User: Which surface does this antibody Fv cover on its target, the 50S ribosomal protein L7 from Ruminococcus?
Target: MRRWNMHYRQNWQGILSICRKAGKLAMGLEPTKDAMYCGTVSGVLVASDASAKTRKEAAFYCGQAQVPCLELAFTKADFAQMIGRGSGVLAICDDGFFRKMQLLAEQEKQEPRGEA
Starting design: VH: EVQLQQSGAELVRPGASVKLSCTTSGFIYSELIIHWVKQRPEQGLEWIGRLAGRDGNTKYDPKFQGKATITVDTSSNTAYLHLSSLTSEDTAVYYCDGRDLDDPPDYWGPGTSVTVSS VL: DIVMTQSPSSLTVTTGEKVTMTCKSSQSLALNIYGTNLLTWYQQKPGQSPKLLIYWASNRYSGVPDRFTGSGSGTDFTLSISGVQAEDLAVYYCQNLYRPPFTFGAGTKLELK

A model of the two together, with the target as the first chain:
Amino acid sequence: MRRWNMHYRQNWQGILSICRKAGKLAMGLEPTKDAMYCGTVSGVLVASDASAKTRKEAAFYCGQAQVPCLELAFTKADFAQMIGRGSGVLAICDDGFFRKMQLLAEQEKQEPRGEA
Amino acid sequence: EVQLQQSGAELVRPGASVKLSCTTSGFIYSELIIHWVKQRPEQGLEWIGRLAGRDGNTKYDPKFQGKATITVDTSSNTAYLHLSSLTSEDTAVYYCDGRDLDDPPDYWGPGTSVTVSS
Amino acid sequence: DIVMTQSPSSLTVTTGEKVTMTCKSSQSLALNIYGTNLLTWYQQKPGQSPKLLIYWASNRYSGVPDRFTGSGSGTDFTLSISGVQAEDLAVYYCQNLYRPPFTFGAGTKLELK
């Protein structure tokens, strides 16, 4: 593992774990849709290995619910490691948590990913 | 056919409050997100906020915080926009806009004209 | 807040001409999945409610004539009308649907000679 990626991953694990413990994390497409009907979703995270069907459905419902959608470099297995259960789709049901996640996602775009 | 019906025109004095209604005949409000939009001719369209019909959860543009309150009465399938402490800046047409998660279209009400006059 | 900037503020054209109007957002409206852009175009004819024309930047709503084309991505969006008709007299608005507040552009008024 590269050193700069360990800090980024640990920050994500920290915020995701707190979000789950606070009851602000919905896991899976159907729980995400249920939260969208309630108007509680601030944003959606999609795993890098989500199926084409799951990615298409996530994009559709995020468009309809008018919420941001972030595709992350983390796999379903990475999410399972961080928060105890893996899913292709996670709903973040808190504006504060999601804003912080957006800032973390912008940090990834500004940092080296490694070399070819 | 899904239709949103809005209450009639309002002529009100500065400092008063007004409550505008938006009734649907084709949806159960638990399946809709209701948006409210203000239109003044010089300002165009301004998004006020929205209410999720299932839980009554709301979000507002910060500049309407304290001015606007969106509520729902599920027994009558009616959403409301309450405007307080009216000034001439509140003279506008107010639209409701209903959106469904499973269907791309949105459904606009006909608008309610509010005129704030001394 | 995401600021939506439309240009031009007005256009005067003759029927049959092609018109192009733009909408720029202060932030990307892309979901970063499937390239979906949460930008909507509305048409508002005099005395009427806004009417949906284009959703997700480029998808024509059912019943909208083929002469209306939405395009663009990220922060730069375009609405084109090929062969303007008399019934196209309206103000055209773009709206950010990426995140609240769901801001509108100031509009482009289309007038016919």

Advisor: It covers the target's helix from R55 to A65, the following stretch from Q66 to C69, and a neighboring patch from M36 to G39. Binder residues carry a VH or VL prefix here, and each chain is numbered sequentially. All structures and changes in binding are computed, not measured.

User: What happens with VH R99K and VL W56T?

Advisor: The design ranks far worse. Originally VH R99 lies against target Q66, and VL W56 covers F60, G63 and Q64. The variant cannot be placed reliably, so its contacts are unknown. Threonine probably cannot replace the broad indole ring, though either mutation could be responsible. The starting design remains the incumbent.

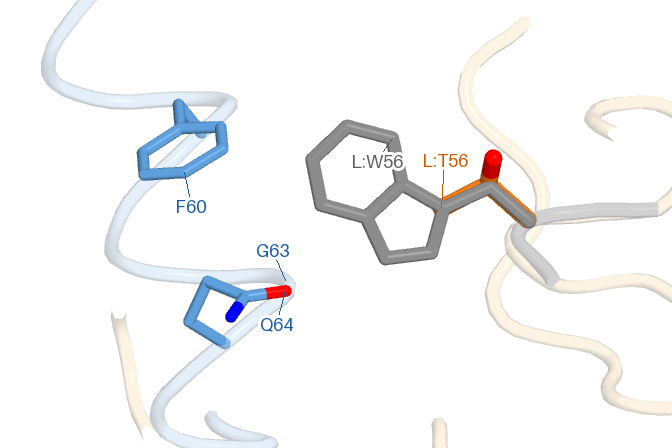
VL W56T laid onto the earlier pose by target F60, G63 and Q64, with the old side chain gray, the new one orange and target residues blue. Each close-up shows one of several predicted models, with close polar atoms joined by dashes; some don't hold up in repeat predictions, and the text doesn't count them.

User: What about VH R54F with VL W56N?

Advisor: Predicted binding is much weaker, with no trustworthy pose. VH R54, which rests on target Y37 and C38, loses its charge and flexibility, while VL W56 again gives way to a small polar residue. Their effects cannot be separated, and neither mutation is kept.

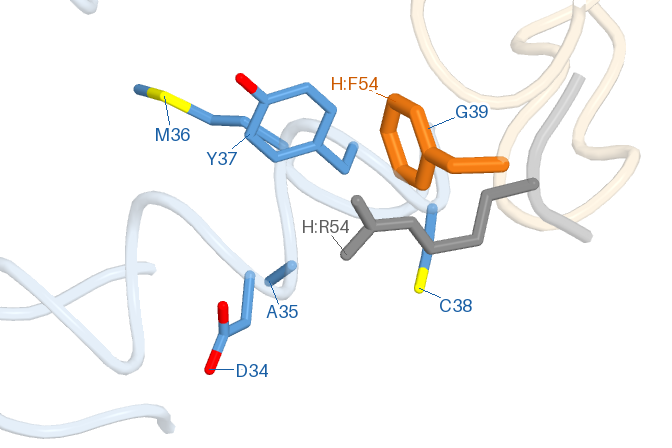
VH R54F laid onto the earlier pose near target D34, Y37 and C38.

User: And VH H35Y with VH R54Y?

Advisor: This pair comes out far behind in the prediction and is dropped. VH H35 hydrogen-bonds to target Q66 in the incumbent, and a longer tyrosine may not fit there. The other mutation again puts a ring in place of the arginine beside Y37 and C38. With the pose uncertain, neither explanation can be checked.

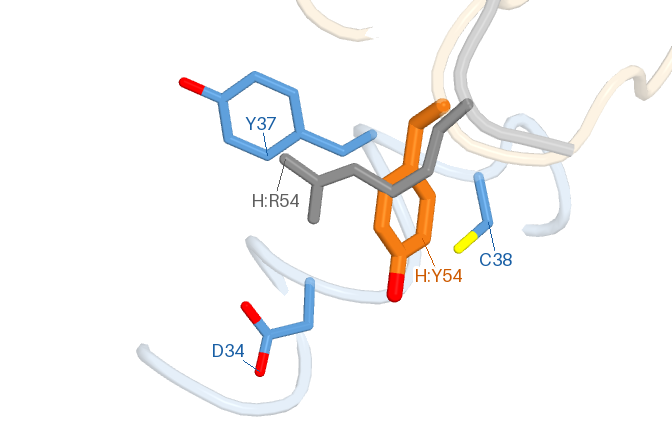
VH R54Y laid onto the earlier pose near target D34, Y37 and C38.

User: How does VH L101R do alone?

Advisor: It is predicted to be severely damaging. The leucine, in CDR-H3, nestles among target M36, Y37, Q64 and A65, and its backbone hydrogen-bonds to Q64. No dependable pose emerges with arginine, plausibly because a long, charged side chain suits this largely nonpolar spot poorly. The incumbent stands.

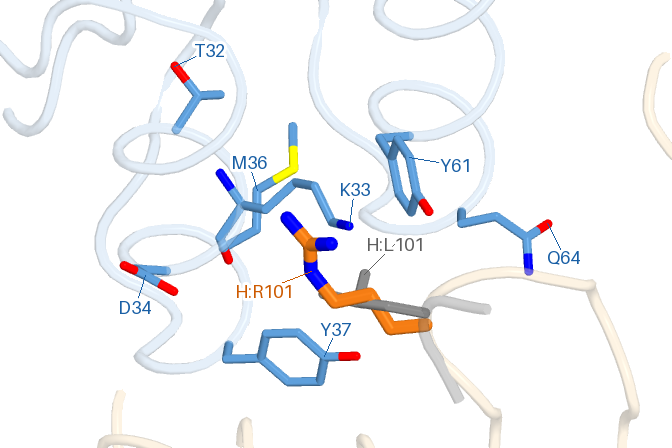
VH L101R laid onto the earlier pose near target M36, Y37 and Q64.

User: What do VL I33V and VL Y34E do?

Advisor: Together they rank better and form the new incumbent. VL I33 originally touches target V46, R55, A59 and C69, while VL Y34 lies along R55, K56 and A59 and hydrogen-bonds to the A52 backbone. Neither replacement holds a steady contact.

The pose shifts: VH I33 and VH H35 reach target A65, and VH H35 bonds to the Q64 backbone. VH L101 loses its A65 contact and Q64 bond, and VH D102 its bond to Y37. Glutamate may suit the positive R55 and K56, but the contacts do not explain the gain.

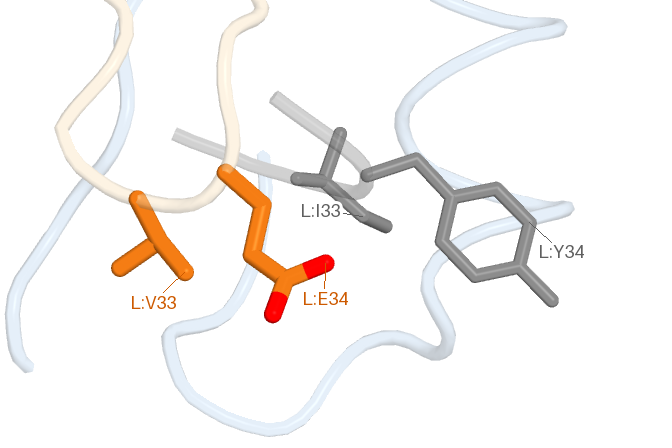
VL I33V and VL Y34E with the old binder laid onto the new pose, where no target residue is close enough to draw.

User: What follows from VH A52R and VH G53H?

Advisor: They are predicted to weaken binding sharply and are discarded. VH A52 sits against target C38, and VH G53 only grazes Y37. The variant has no reliable placement, perhaps because this part of CDR-H2 cannot accommodate so much added bulk.

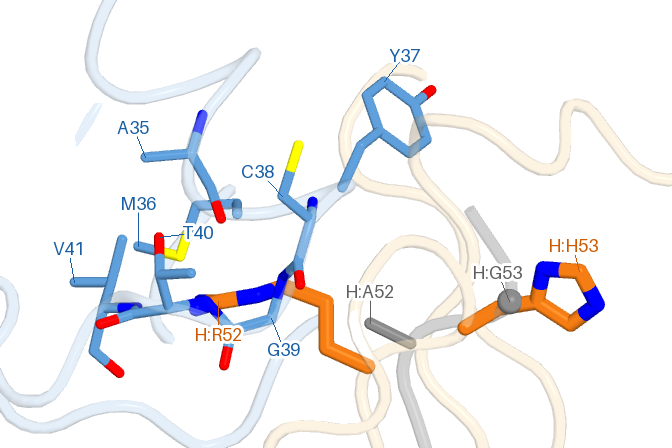
VH A52R and VH G53H laid onto the earlier pose near target Y37, C38 and G39.

User: And VH R54L with VL L31V?

Advisor: The design ranks far below the incumbent, which stays. VH R54 contacts target Y37 and C38, and VL L31 now touches C69 and E71. One mutation removes a charge and the other shortens the reach of CDR-L1, but without a settled pose the new contacts are unknown.

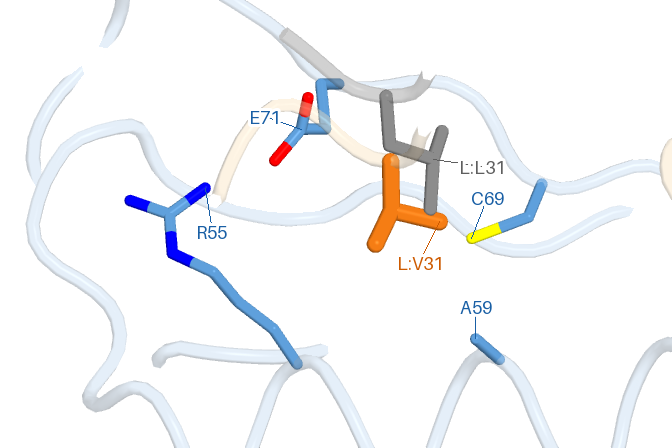
VL L31V laid onto the earlier pose near target R55, A59, C69 and E71.

User: What about VL L31N?

Advisor: Predicted binding is stronger, so this becomes the incumbent. Where leucine only touches target C69 and E71, asparagine lies against P68 and C69 and hydrogen-bonds to the C69 backbone. A short amide probably suits the exposed backbone of this strand.

The pose moves too. VH H35 and VH R99 return to target Q66, and VH L101 to A65, while the contacts that VH I33 and VH H35 make with A65 disappear, as does the latter's Q64 bond.

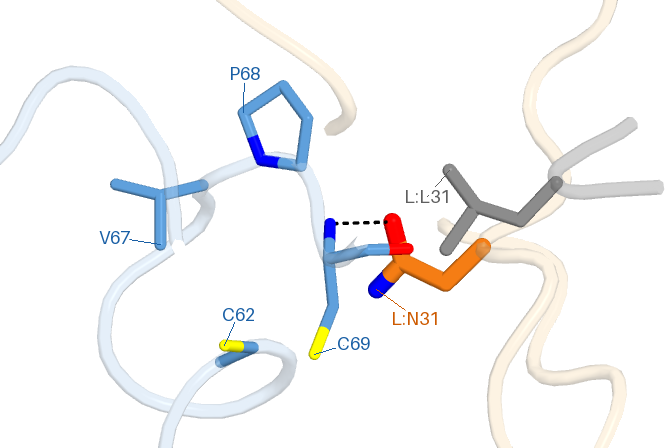
VL L31N near target C62, V67, P68 and C69, with the old binder laid onto the new pose.

User: How do VH A52L and VH D55N fare?

Advisor: They come out far behind in the prediction and are not kept. Both original residues touch target C38. The leucine meets G39 instead, while the asparagine stays on C38 and bonds to its backbone. Despite gains at F60 and R55, VH R50 loses its G39 backbone bond, VH R99 leaves Q66, and VH L101 leaves M36. The larger leucine may crowd the loop, though the pair leaves that unproven.

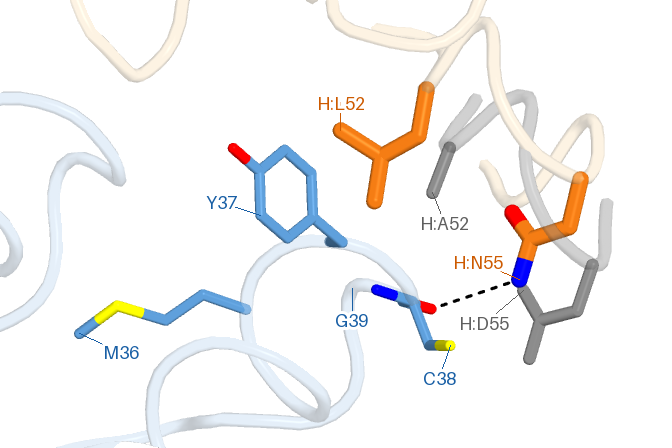
VH A52L and VH D55N beside target M36, Y37, C38 and G39.

User: What about VH D55I with VH L101F?

Advisor: Predicted binding is far weaker, leaving the incumbent in place. Isoleucine trades aspartate's contact with target C38 for a backbone-to-backbone bond there, and touches T40. Phenylalanine retains M36, Y37, A65 and the backbone bond to Q64, but loses leucine's close fit against Q64. VH R50 switches its bond from G39 to A65, and VH A52 leaves C38, suggesting that the bulkier pair displaces CDR-H2.

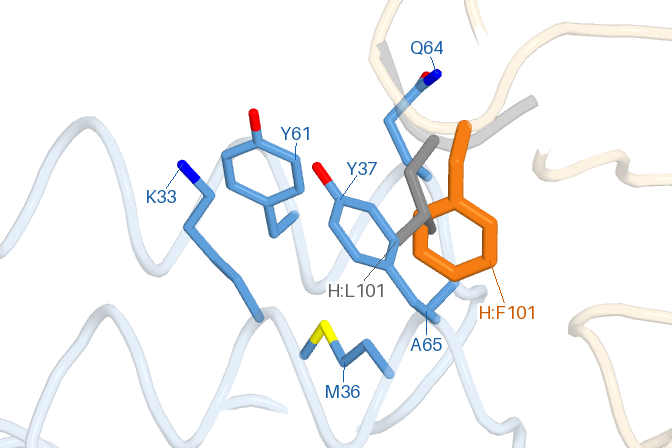
VH L101F among target M36, Y37, Y61, Q64 and A65.

User: And VH R54Q by itself?

Advisor: It ranks far worse and is set aside. Glutamine touches target Y37 and C38 just as arginine does, so the contacts do not account for the drop. Every replacement tried here removes a positive charge, and attraction to the nearby target D34 may matter, but that is an inference.

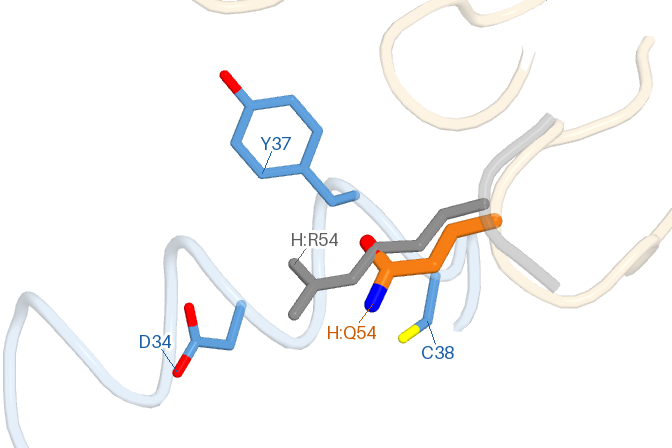
VH R54Q beside target D34, Y37 and C38.

User: What happens with VH D103S and VL N32Q?

Advisor: The pair is predicted to be tolerated, ranking about level with the incumbent, which stays. Serine preserves the backbone bond to target Q64. Glutamine, like asparagine, touches L70 and bonds to the backbones of C69 and E71, and VL N31 adds a bond to the V67 backbone. The links to Q64 and C69 use the binder's main chain, which probably makes these side chains easier to exchange.

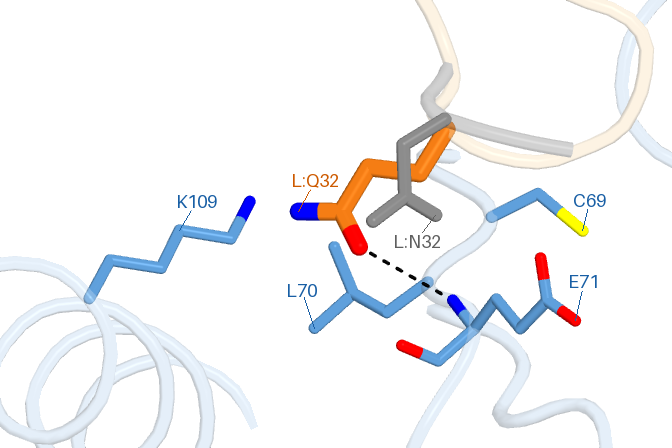
VL N32Q beside target C69, L70, E71 and K109.

User: How about VH D55S with VL F102Y?

Advisor: These are predicted to strengthen binding, and the design takes over as incumbent. Serine keeps aspartate's contact with target C38 and adds a bond to its backbone. Tyrosine, in CDR-L3, keeps phenylalanine's contact with Q66 and bonds to that backbone, presumably through its hydroxyl. VH N57 also bonds to the C38 backbone, and VH R99 replaces VH H35 as a hydrogen-bond partner of Q66.

Neither mutation can be credited alone. The design with VH D55N also bonds to C38, so that bond is no guarantee of a gain.

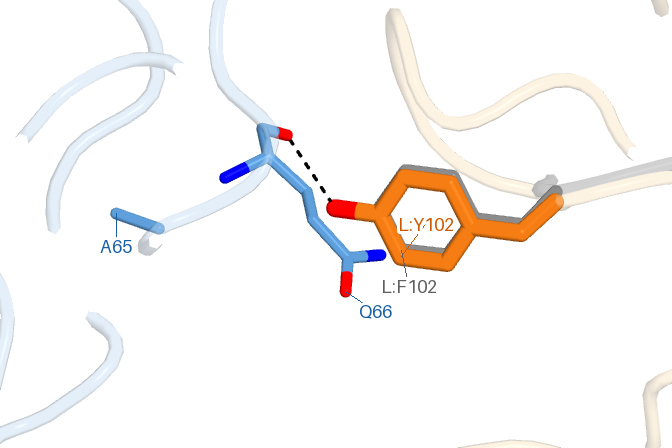
VL F102Y beside target A65 and Q66.

User: And VH L101I with VL E34F?

Advisor: The design ranks worse and is not adopted. Isoleucine keeps target M36, Y37 and A65 but exchanges Q64 for Y61. In the incumbent, VL E34 now forms a salt bridge with R55 and touches K56 and A59. Phenylalanine rests on R55 and K56 without that charge pairing. Losing the bridge or leucine's shape may outweigh the gains elsewhere, including a salt bridge from VH D102 to target K33.

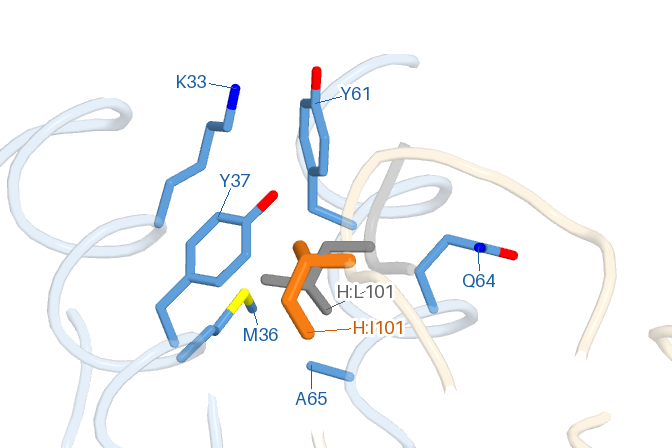
VH L101I among target M36, Y37, Y61, Q64 and A65.

User: Which design is best overall?

Advisor: The one carrying VH D55S with VL L31N, VL I33V, VL Y34E and VL F102Y. It ranks far better than the start, and its interface is predicted with confidence.
Final design: VH: EVQLQQSGAELVRPGASVKLSCTTSGFIYSELIIHWVKQRPEQGLEWIGRLAGRSGNTKYDPKFQGKATITVDTSSNTAYLHLSSLTSEDTAVYYCDGRDLDDPPDYWGPGTSVTVSS VL: DIVMTQSPSSLTVTTGEKVTMTCKSSQSLANNVEGTNLLTWYQQKPGQSPKLLIYWASNRYSGVPDRFTGSGSGTDFTLSISGVQAEDLAVYYCQNLYRPPYTFGAGTKLELK

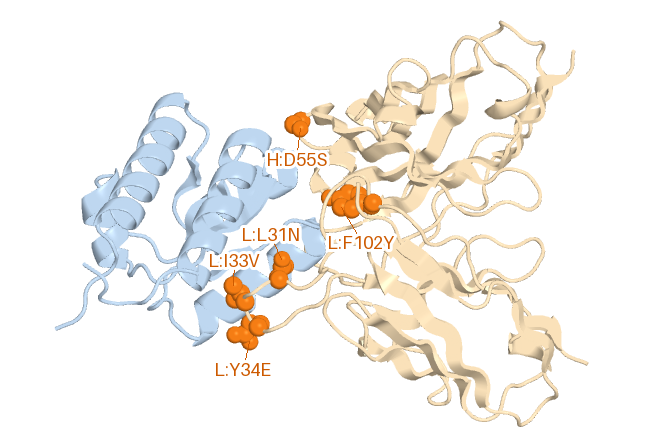
The whole final complex, with the target pale blue, the binder pale orange and side chains that differ from the start as orange spheres.

User: What does this target want from a binder?

Advisor: The predictions favor leucine at VH 101, among target M36, Y37, Q64 and A65, and arginine at VH 54, beside Y37 and C38. They also favor hydrogen-bond partners for the target's backbone: VL N31 at C69 and, supported only as a pair, VH S55 at C38 and VL Y102 at Q66.

With evidence only from paired mutations, they lean toward valine at VL 33, an acidic VL 34 facing target R55, tryptophan at VL 56 over F60, G63 and Q64, and arginine at VH 99 against Q66. VH 103 and VL 32 appear more forgiving. The predictions argue against putting arginine at VH 101, neutralizing VH 54 and, less certainly, adding bulk at VH 52 and VH 53.